The starting design is a 119-residue nanobody that sits against a patch of helix and neighbouring loops on its target, the UPF0102 protein SAMN05444166_5756. Every structure and binding effect here is computed, and none is measured.

Target sequence: MNPIVRAALNRLLGSRGERHAARYLREQGFRILAKGYRTPLGEIDLIARDGDVLVFVEVKSRRQGQPAEAVTLEKQRRLTMAALQFLARHRLLENQQARFDVVAIVWPDDRKAPTVEHFRNAFEAVGRGQMFR

Starting nanobody: QVQLQESGGGLVQPGGSLRLSCAASGFTLSRGLNYWVRQAPEKGLEWVSTILNKRSLKYYKDSVKGRFTVSRDNAKNTLYLQMNSLKPEDAAQYYCATVIPGDIPDDYRGQGTQVTVSS

Predicted starting complex, target first:
Amino acid sequence: MNPIVRAALNRLLGSRGERHAARYLREQGFRILAKGYRTPLGEIDLIARDGDVLVFVEVKSRRQGQPAEAVTLEKQRRLTMAALQFLARHRLLENQQARFDVVAIVWPDDRKAPTVEHFRNAFEAVGRGQMFR
Amino acid sequence: QVQLQESGGGLVQPGGSLRLSCAASGFTLSRGLNYWVRQAPEKGLEWVSTILNKRSLKYYKDSVKGRFTVSRDNAKNTLYLQMNSLKPEDAAQYYCATVIPGDIPDDYRGQGTQVTVSS
């Protein structure tokens, strides 16, 4: 497969997963604030509110039958730094409850609708920032 | 206007040390979130270290932890990055940056200082 075509396919599959995760979260009563939030410190797939709690969401895609993969410590650190940047920009560092969730989109072998696995509080902020509690 | 100016880069041998400085004007660094990023040729920006105002918490990319130390001198309004045990992979243009609370949409970043590590 042409590397340029492979890269385009990977972007499309990631976008499908993120769109599906956003739809799922809205159905759960979350309000989506941002998609694809990019900073020099890292990227956050979705930022949402669950009531008064800010939720920083990592979206993962996997095929049915494959083992789930944990978010690596390095990824957790990058997500924490990007979340801190968001909180600093919006003056929320001191008083905002926040958490990290993982939403896994599990794609079946056929073209049927995927299932969603939602892991609330999937990991703690790296560096023990109490501002997230 | 907010300005950040990095200095202290240069050529160093593997295992050597450098201290980078980032002098700020137009904003008090201790009121924001301050960080260092770096960029090697043909690579994207890579986060290196962050220092927070709250409790002076410091965060490091895994590959630099134990070798690099971020600090801030509030009286001089200057951010520092002490880099010890430098490796060839640390060679990059280093930028300091700050997030200023409020309506400003982007982080402020200096023009950078070059660190070159060669045997």

Numbering runs sequentially along each chain rather than by an antibody scheme. The binder's L33, Y35, W47 and Y59 cover a largely nonpolar target surface that includes L41, M81 and L84. Its CDR3 loop meets target Q85, A88, R89 and R91, while framework D62 pairs with target R77. Each step makes swaps in the template, the best design so far, and only a predicted improvement replaces it.

Problem: Step 1 swaps T to S at position 50, a CDR2 residue that grazes target L41 and M81. Is this variant predicted to bind more strongly?

Solution: No, it is predicted to bind more weakly, and its placement is uncertain. Serine keeps the hydroxyl but lacks threonine's methyl, which may fill space or steady the strand.

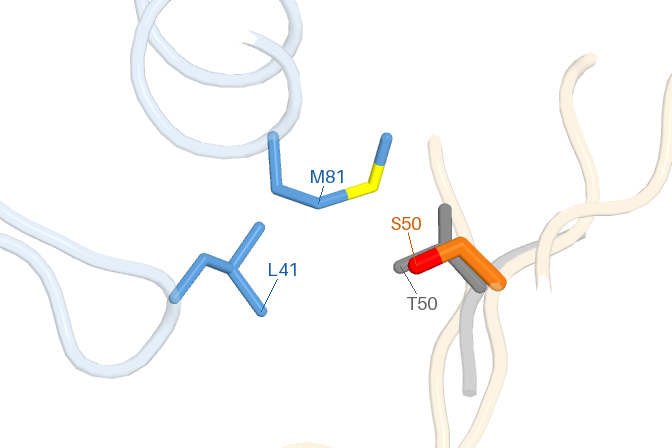
T to S at position 50, with the old side chain gray, the new one orange, and target L41 and M81 blue. In every panel, a dashed line is a polar contact in that particular model; the text follows the consensus of the predictions, so the two can differ.

Problem: Step 2 swaps Y to F at position 35 in CDR1, where tyrosine rests against target P40 and L41. How does binding shift, if at all?

Solution: Predicted binding shifts sharply downward, and no reliable arrangement emerges. Only the hydroxyl is removed, which suggests that the ring alone is insufficient.

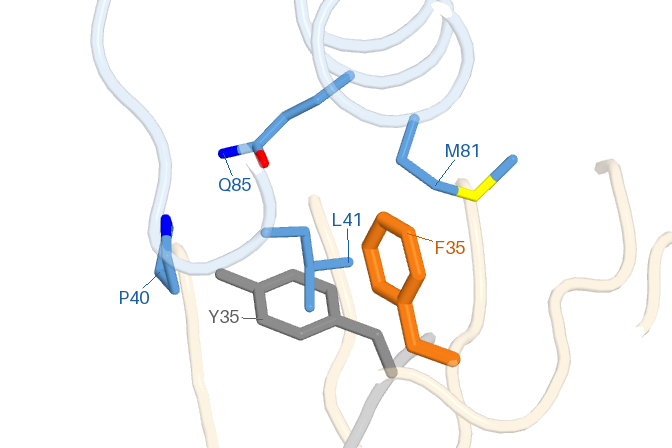
Y to F at position 35, with target P40, L41, M81 and Q85.

Problem: Step 3 swaps L to A at position 52, L to R at position 57 and V to T at position 99. In CDR2, L52 leans on target L84 and L57 has no steady partner; in CDR3, V99 meets target A88 and R89. Would ordering this variant give a better binder?

Solution: Yes, a better binder is predicted, and it becomes the template. T99 keeps valine's contacts and adds a hydrogen bond to target Q85. A52 skims target L93, and R57 lies against target R128 despite the like charges there and at R133. The binder's L33 trades target A88 for Q85, its N53 settles on L93 and E94, and its Y35 leaves P40. Threonine plausibly helps by offering a hydroxyl in a valine-like shape, but no swap can be credited alone.

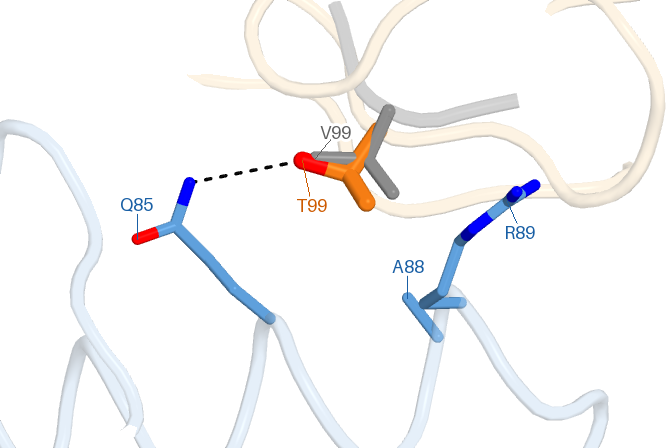
V to T at position 99, with target Q85, A88 and R89.

Problem: Step 4 swaps G to E at position 102 in CDR3, whose backbone hydrogen-bonds to target R89. Is stronger binding predicted?

Solution: No, predicted binding is comparable, so the template stays. E102 retains a backbone bond to target R89 and adds a salt bridge to R91, while binder D107 takes over the R89 salt bridge from D106. The cost of shedding water may offset the added attraction.

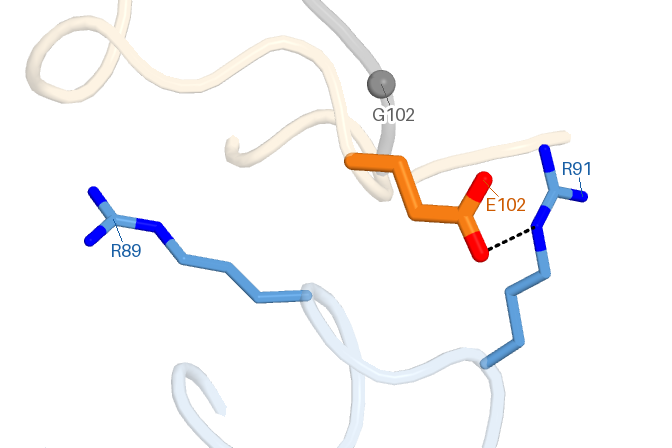
G to E at position 102, with target R89 and R91.

Problem: Step 5 swaps R to K at position 31, Y to H at position 35 and G to A at position 102. In this template, CDR1's R31 lies near the similarly charged target R91, Y35 touches target L41 and hydrogen-bonds to Q85, and G102 bonds to target R89. Which way does binding move, if at all?

Solution: Computed binding moves far downward, leaving the new contacts unknown. Losing tyrosine is a reasonable suspect given step 2, though the other swaps may contribute.

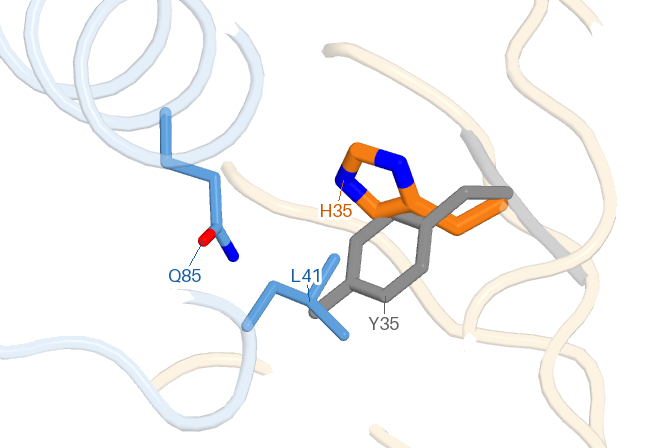
Y to H at position 35, with target L41 and Q85.

Problem: Step 6 swaps G to A at position 32, K to R at position 58 and Y to K at position 59. CDR1's G32 brushes target L93. In CDR2, K58 shares a backbone hydrogen bond with target G129, and Y59 covers target M81, L84, G127 and R128. Would this be a better binder to order?

Solution: No, a much worse binder is predicted, with no dependable fit. Replacing a broad ring with a charge beside nonpolar side chains is a likely cause, but it is not tested separately.

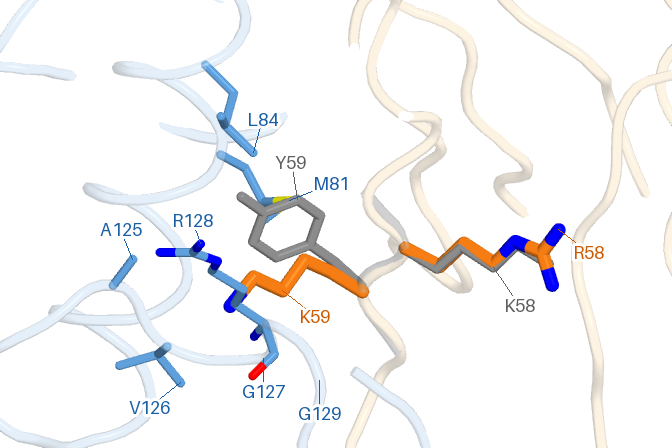
Y to K at position 59 and K to R at position 58, with target M81, L84 and A125 through G129.

Problem: Step 7 swaps Y to V at position 35, the partner of target L41 and Q85. Is this variant predicted to bind more tightly?

Solution: No, it is predicted to bind far more weakly and cannot be placed reliably. Valine is shorter and has no hydroxyl, so it probably cannot serve both partners.

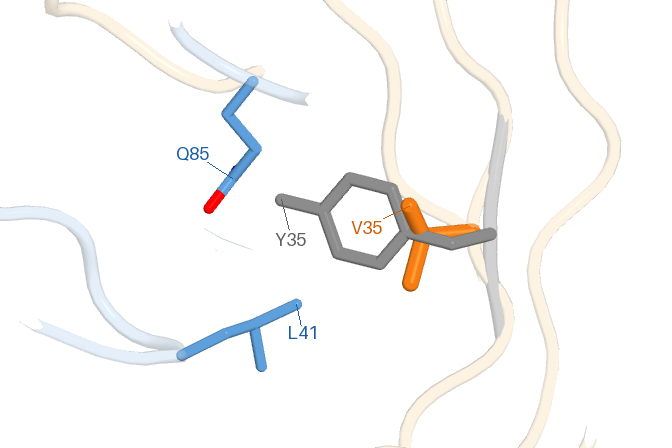
Y to V at position 35, with target L41 and Q85.

Problem: Step 8 swaps N to R at position 53 in CDR2, where asparagine nestles against target L93 and E94. How does binding respond?

Solution: Modelled binding falls steeply, and the arrangement becomes uncertain. Although arginine could attract target E94, it may be too bulky for this spot.

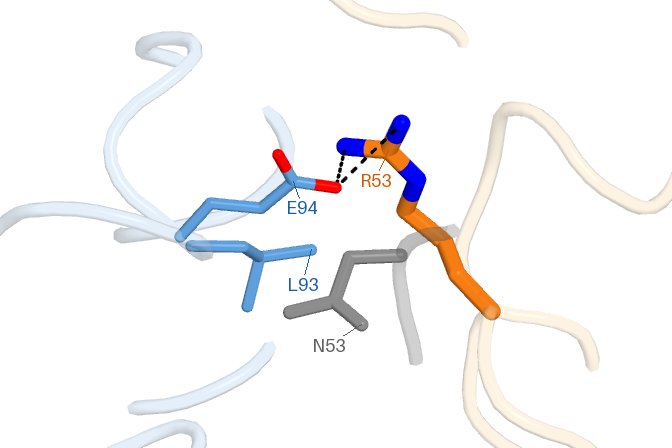
N to R at position 53, with target L93 and E94.

Problem: Step 9 swaps I to E at position 100, a CDR3 residue in glancing contact with target R89. Would ordering it give a better binder?

Solution: No, a far worse one is expected, with no clear seat on the target. The faint original contact does not explain this; isoleucine may support the loop's own shape.

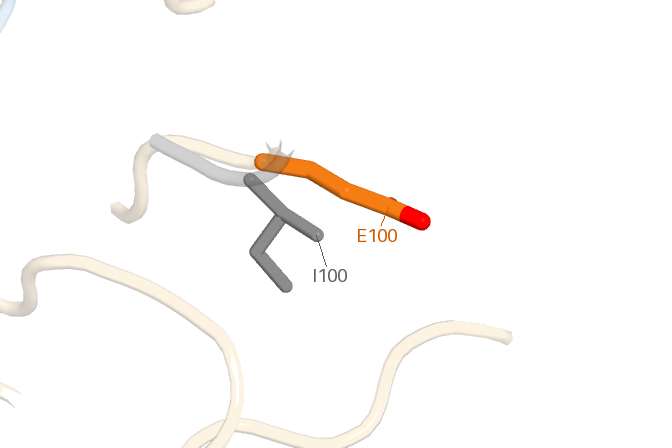
I to E at position 100 of the binder.

Problem: Step 10 swaps Y to M at position 35, N to I at position 53 and R to H at position 55. Y35 engages target L41 and Q85, N53 meets target L93 and E94, and CDR2's R55 just reaches that same E94. Is the variant predicted to bind more strongly?

Solution: No, predicted binding is much weaker, and its contacts are unresolved. Positions 35 and 53 have each been sensitive alone, so either could be responsible, and a role for position 55 remains possible.

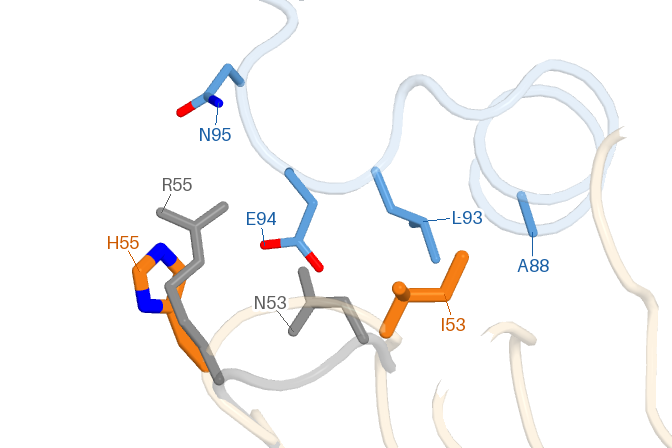
N to I at position 53 and R to H at position 55, with target A88, L93, E94 and N95.

Problem: Step 11 swaps D to N at position 107 in CDR3, which hydrogen-bonds to target Q85. Does binding shift?

Solution: Predicted binding stays about level, and the template is unchanged. N107 keeps the bond and also touches target P40, while binder T99 loses its hold on Q85. A neutral amide appears able to do the hydrogen bonding, and the gains and losses may cancel.

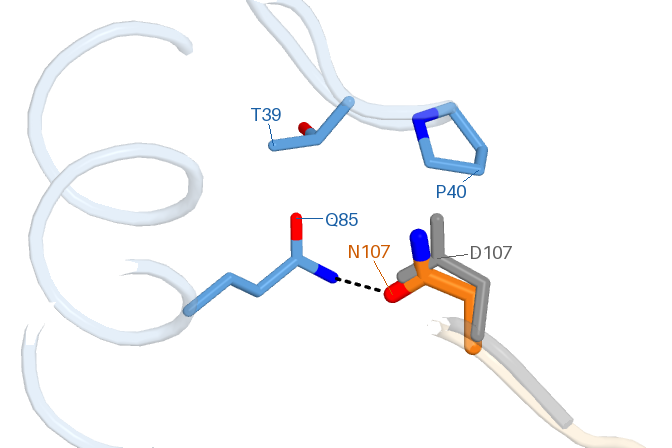
D to N at position 107, with target T39, P40 and Q85.

Problem: Step 12 swaps R to K at position 31, A to G at position 52 and P to T at position 101. R31 sits near target R91, CDR3's P101 presses against that arginine, and A52 skims target L93. Would this order yield a better binder?

Solution: No, the prediction is a much worse binder without a settled position. Removing proline and adding glycine could loosen their loops, but the effects cannot be separated.

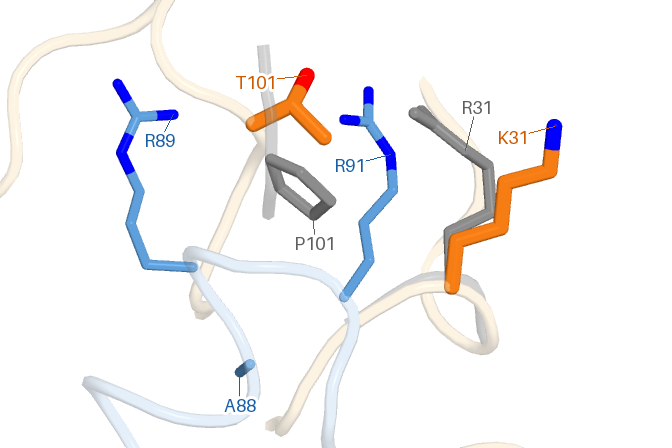
P to T at position 101 and R to K at position 31, with target A88, R89 and R91.

Problem: Step 13 swaps K to E at position 58, P to Q at position 101 and G to D at position 102. The old residues contact target G129, R91 and R89, respectively. Is tighter binding predicted?

Solution: No, far weaker binding is predicted, and no trustworthy complex emerges. Position 102 tolerates an acid in step 4, so suspicion leans toward the lost proline or the charge reversal, without isolating either.

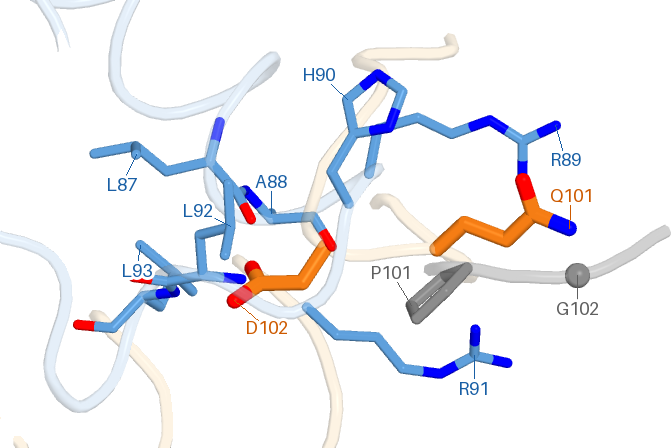
G to D at position 102 and P to Q at position 101, with target L87 through L93.

Problem: Step 14 swaps I to L at position 104 in CDR3, where isoleucine only grazes target R89. How does binding shift, if at all?

Solution: Predicted binding shifts upward, and L104 joins the template. Leucine touches target R89 just as lightly, while the salt bridge to that arginine passes from binder D106 to D107. Different branching may adjust the loop, but the same handover brings no gain in step 4, so the contacts leave the cause open.

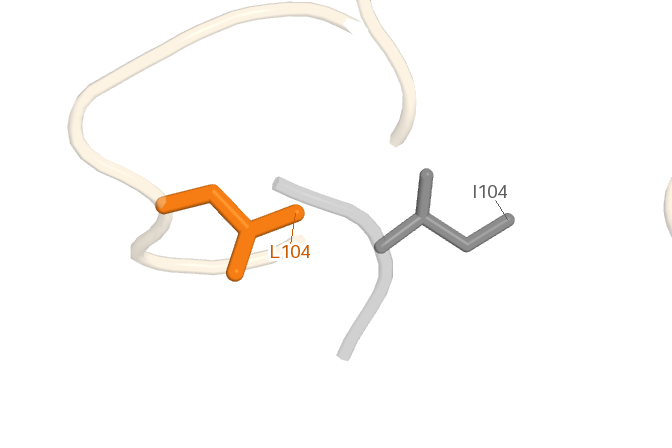
I to L at position 104 of the binder.

Problem: Step 15 swaps N to G at position 53, where asparagine rests on target L93 and E94 and hydrogen-bonds to the latter. Would ordering this variant give a better binder?

Solution: Yes, a better binder is predicted, and it becomes the template. G53 only brushes those target residues, and the hydrogen bond is gone. Glycine may relieve crowding or backbone strain, which would also fit arginine's poor showing here.

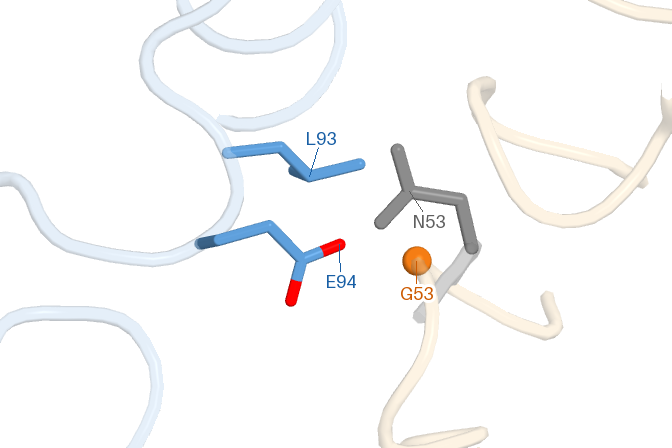
N to G at position 53, with target L93 and E94.

The best design overall carries A52, G53, R57, T99 and L104, from steps 3, 14 and 15. It is predicted to bind far better than the start, with a confidently modelled interface.

Final nanobody: QVQLQESGGGLVQPGGSLRLSCAASGFTLSRGLNYWVRQAPEKGLEWVSTIAGKRSRKYYKDSVKGRFTVSRDNAKNTLYLQMNSLKPEDAAQYYCATTIPGDLPDDYRGQGTQVTVSS

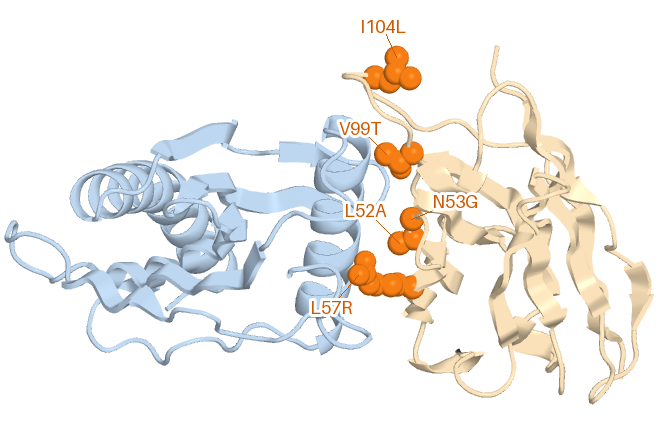
The final complex, with the target pale blue, the binder pale orange and side chains that differ from the start as orange spheres.

For this target, the predictions favor nonpolar and aromatic cover of its L41, M81 and L84, supplied by binder L33, Y35, W47, T50 and Y59. The evidence is firmest for tyrosine at 35, and threonine is preferred to serine at 50. Y59 is changed only alongside other residues, while the roles of L33, W47 and the D62 salt bridge to target R77 rest on modelled contacts alone.

In CDR3, they favor compact hydrogen-bonding side chains at 99 and 107 facing target Q85, proline at 101 against target R91, a backbone bond from 102 to target R89, and leucine over isoleucine at 104. In CDR2, glycine fares best of the residues tried at 53. The predictions argue against replacing Y35, putting a bulky side chain at 53, or adding acids simply because the target is rich in arginine: glutamate brings no predicted gain at 102 and a large predicted loss at 100.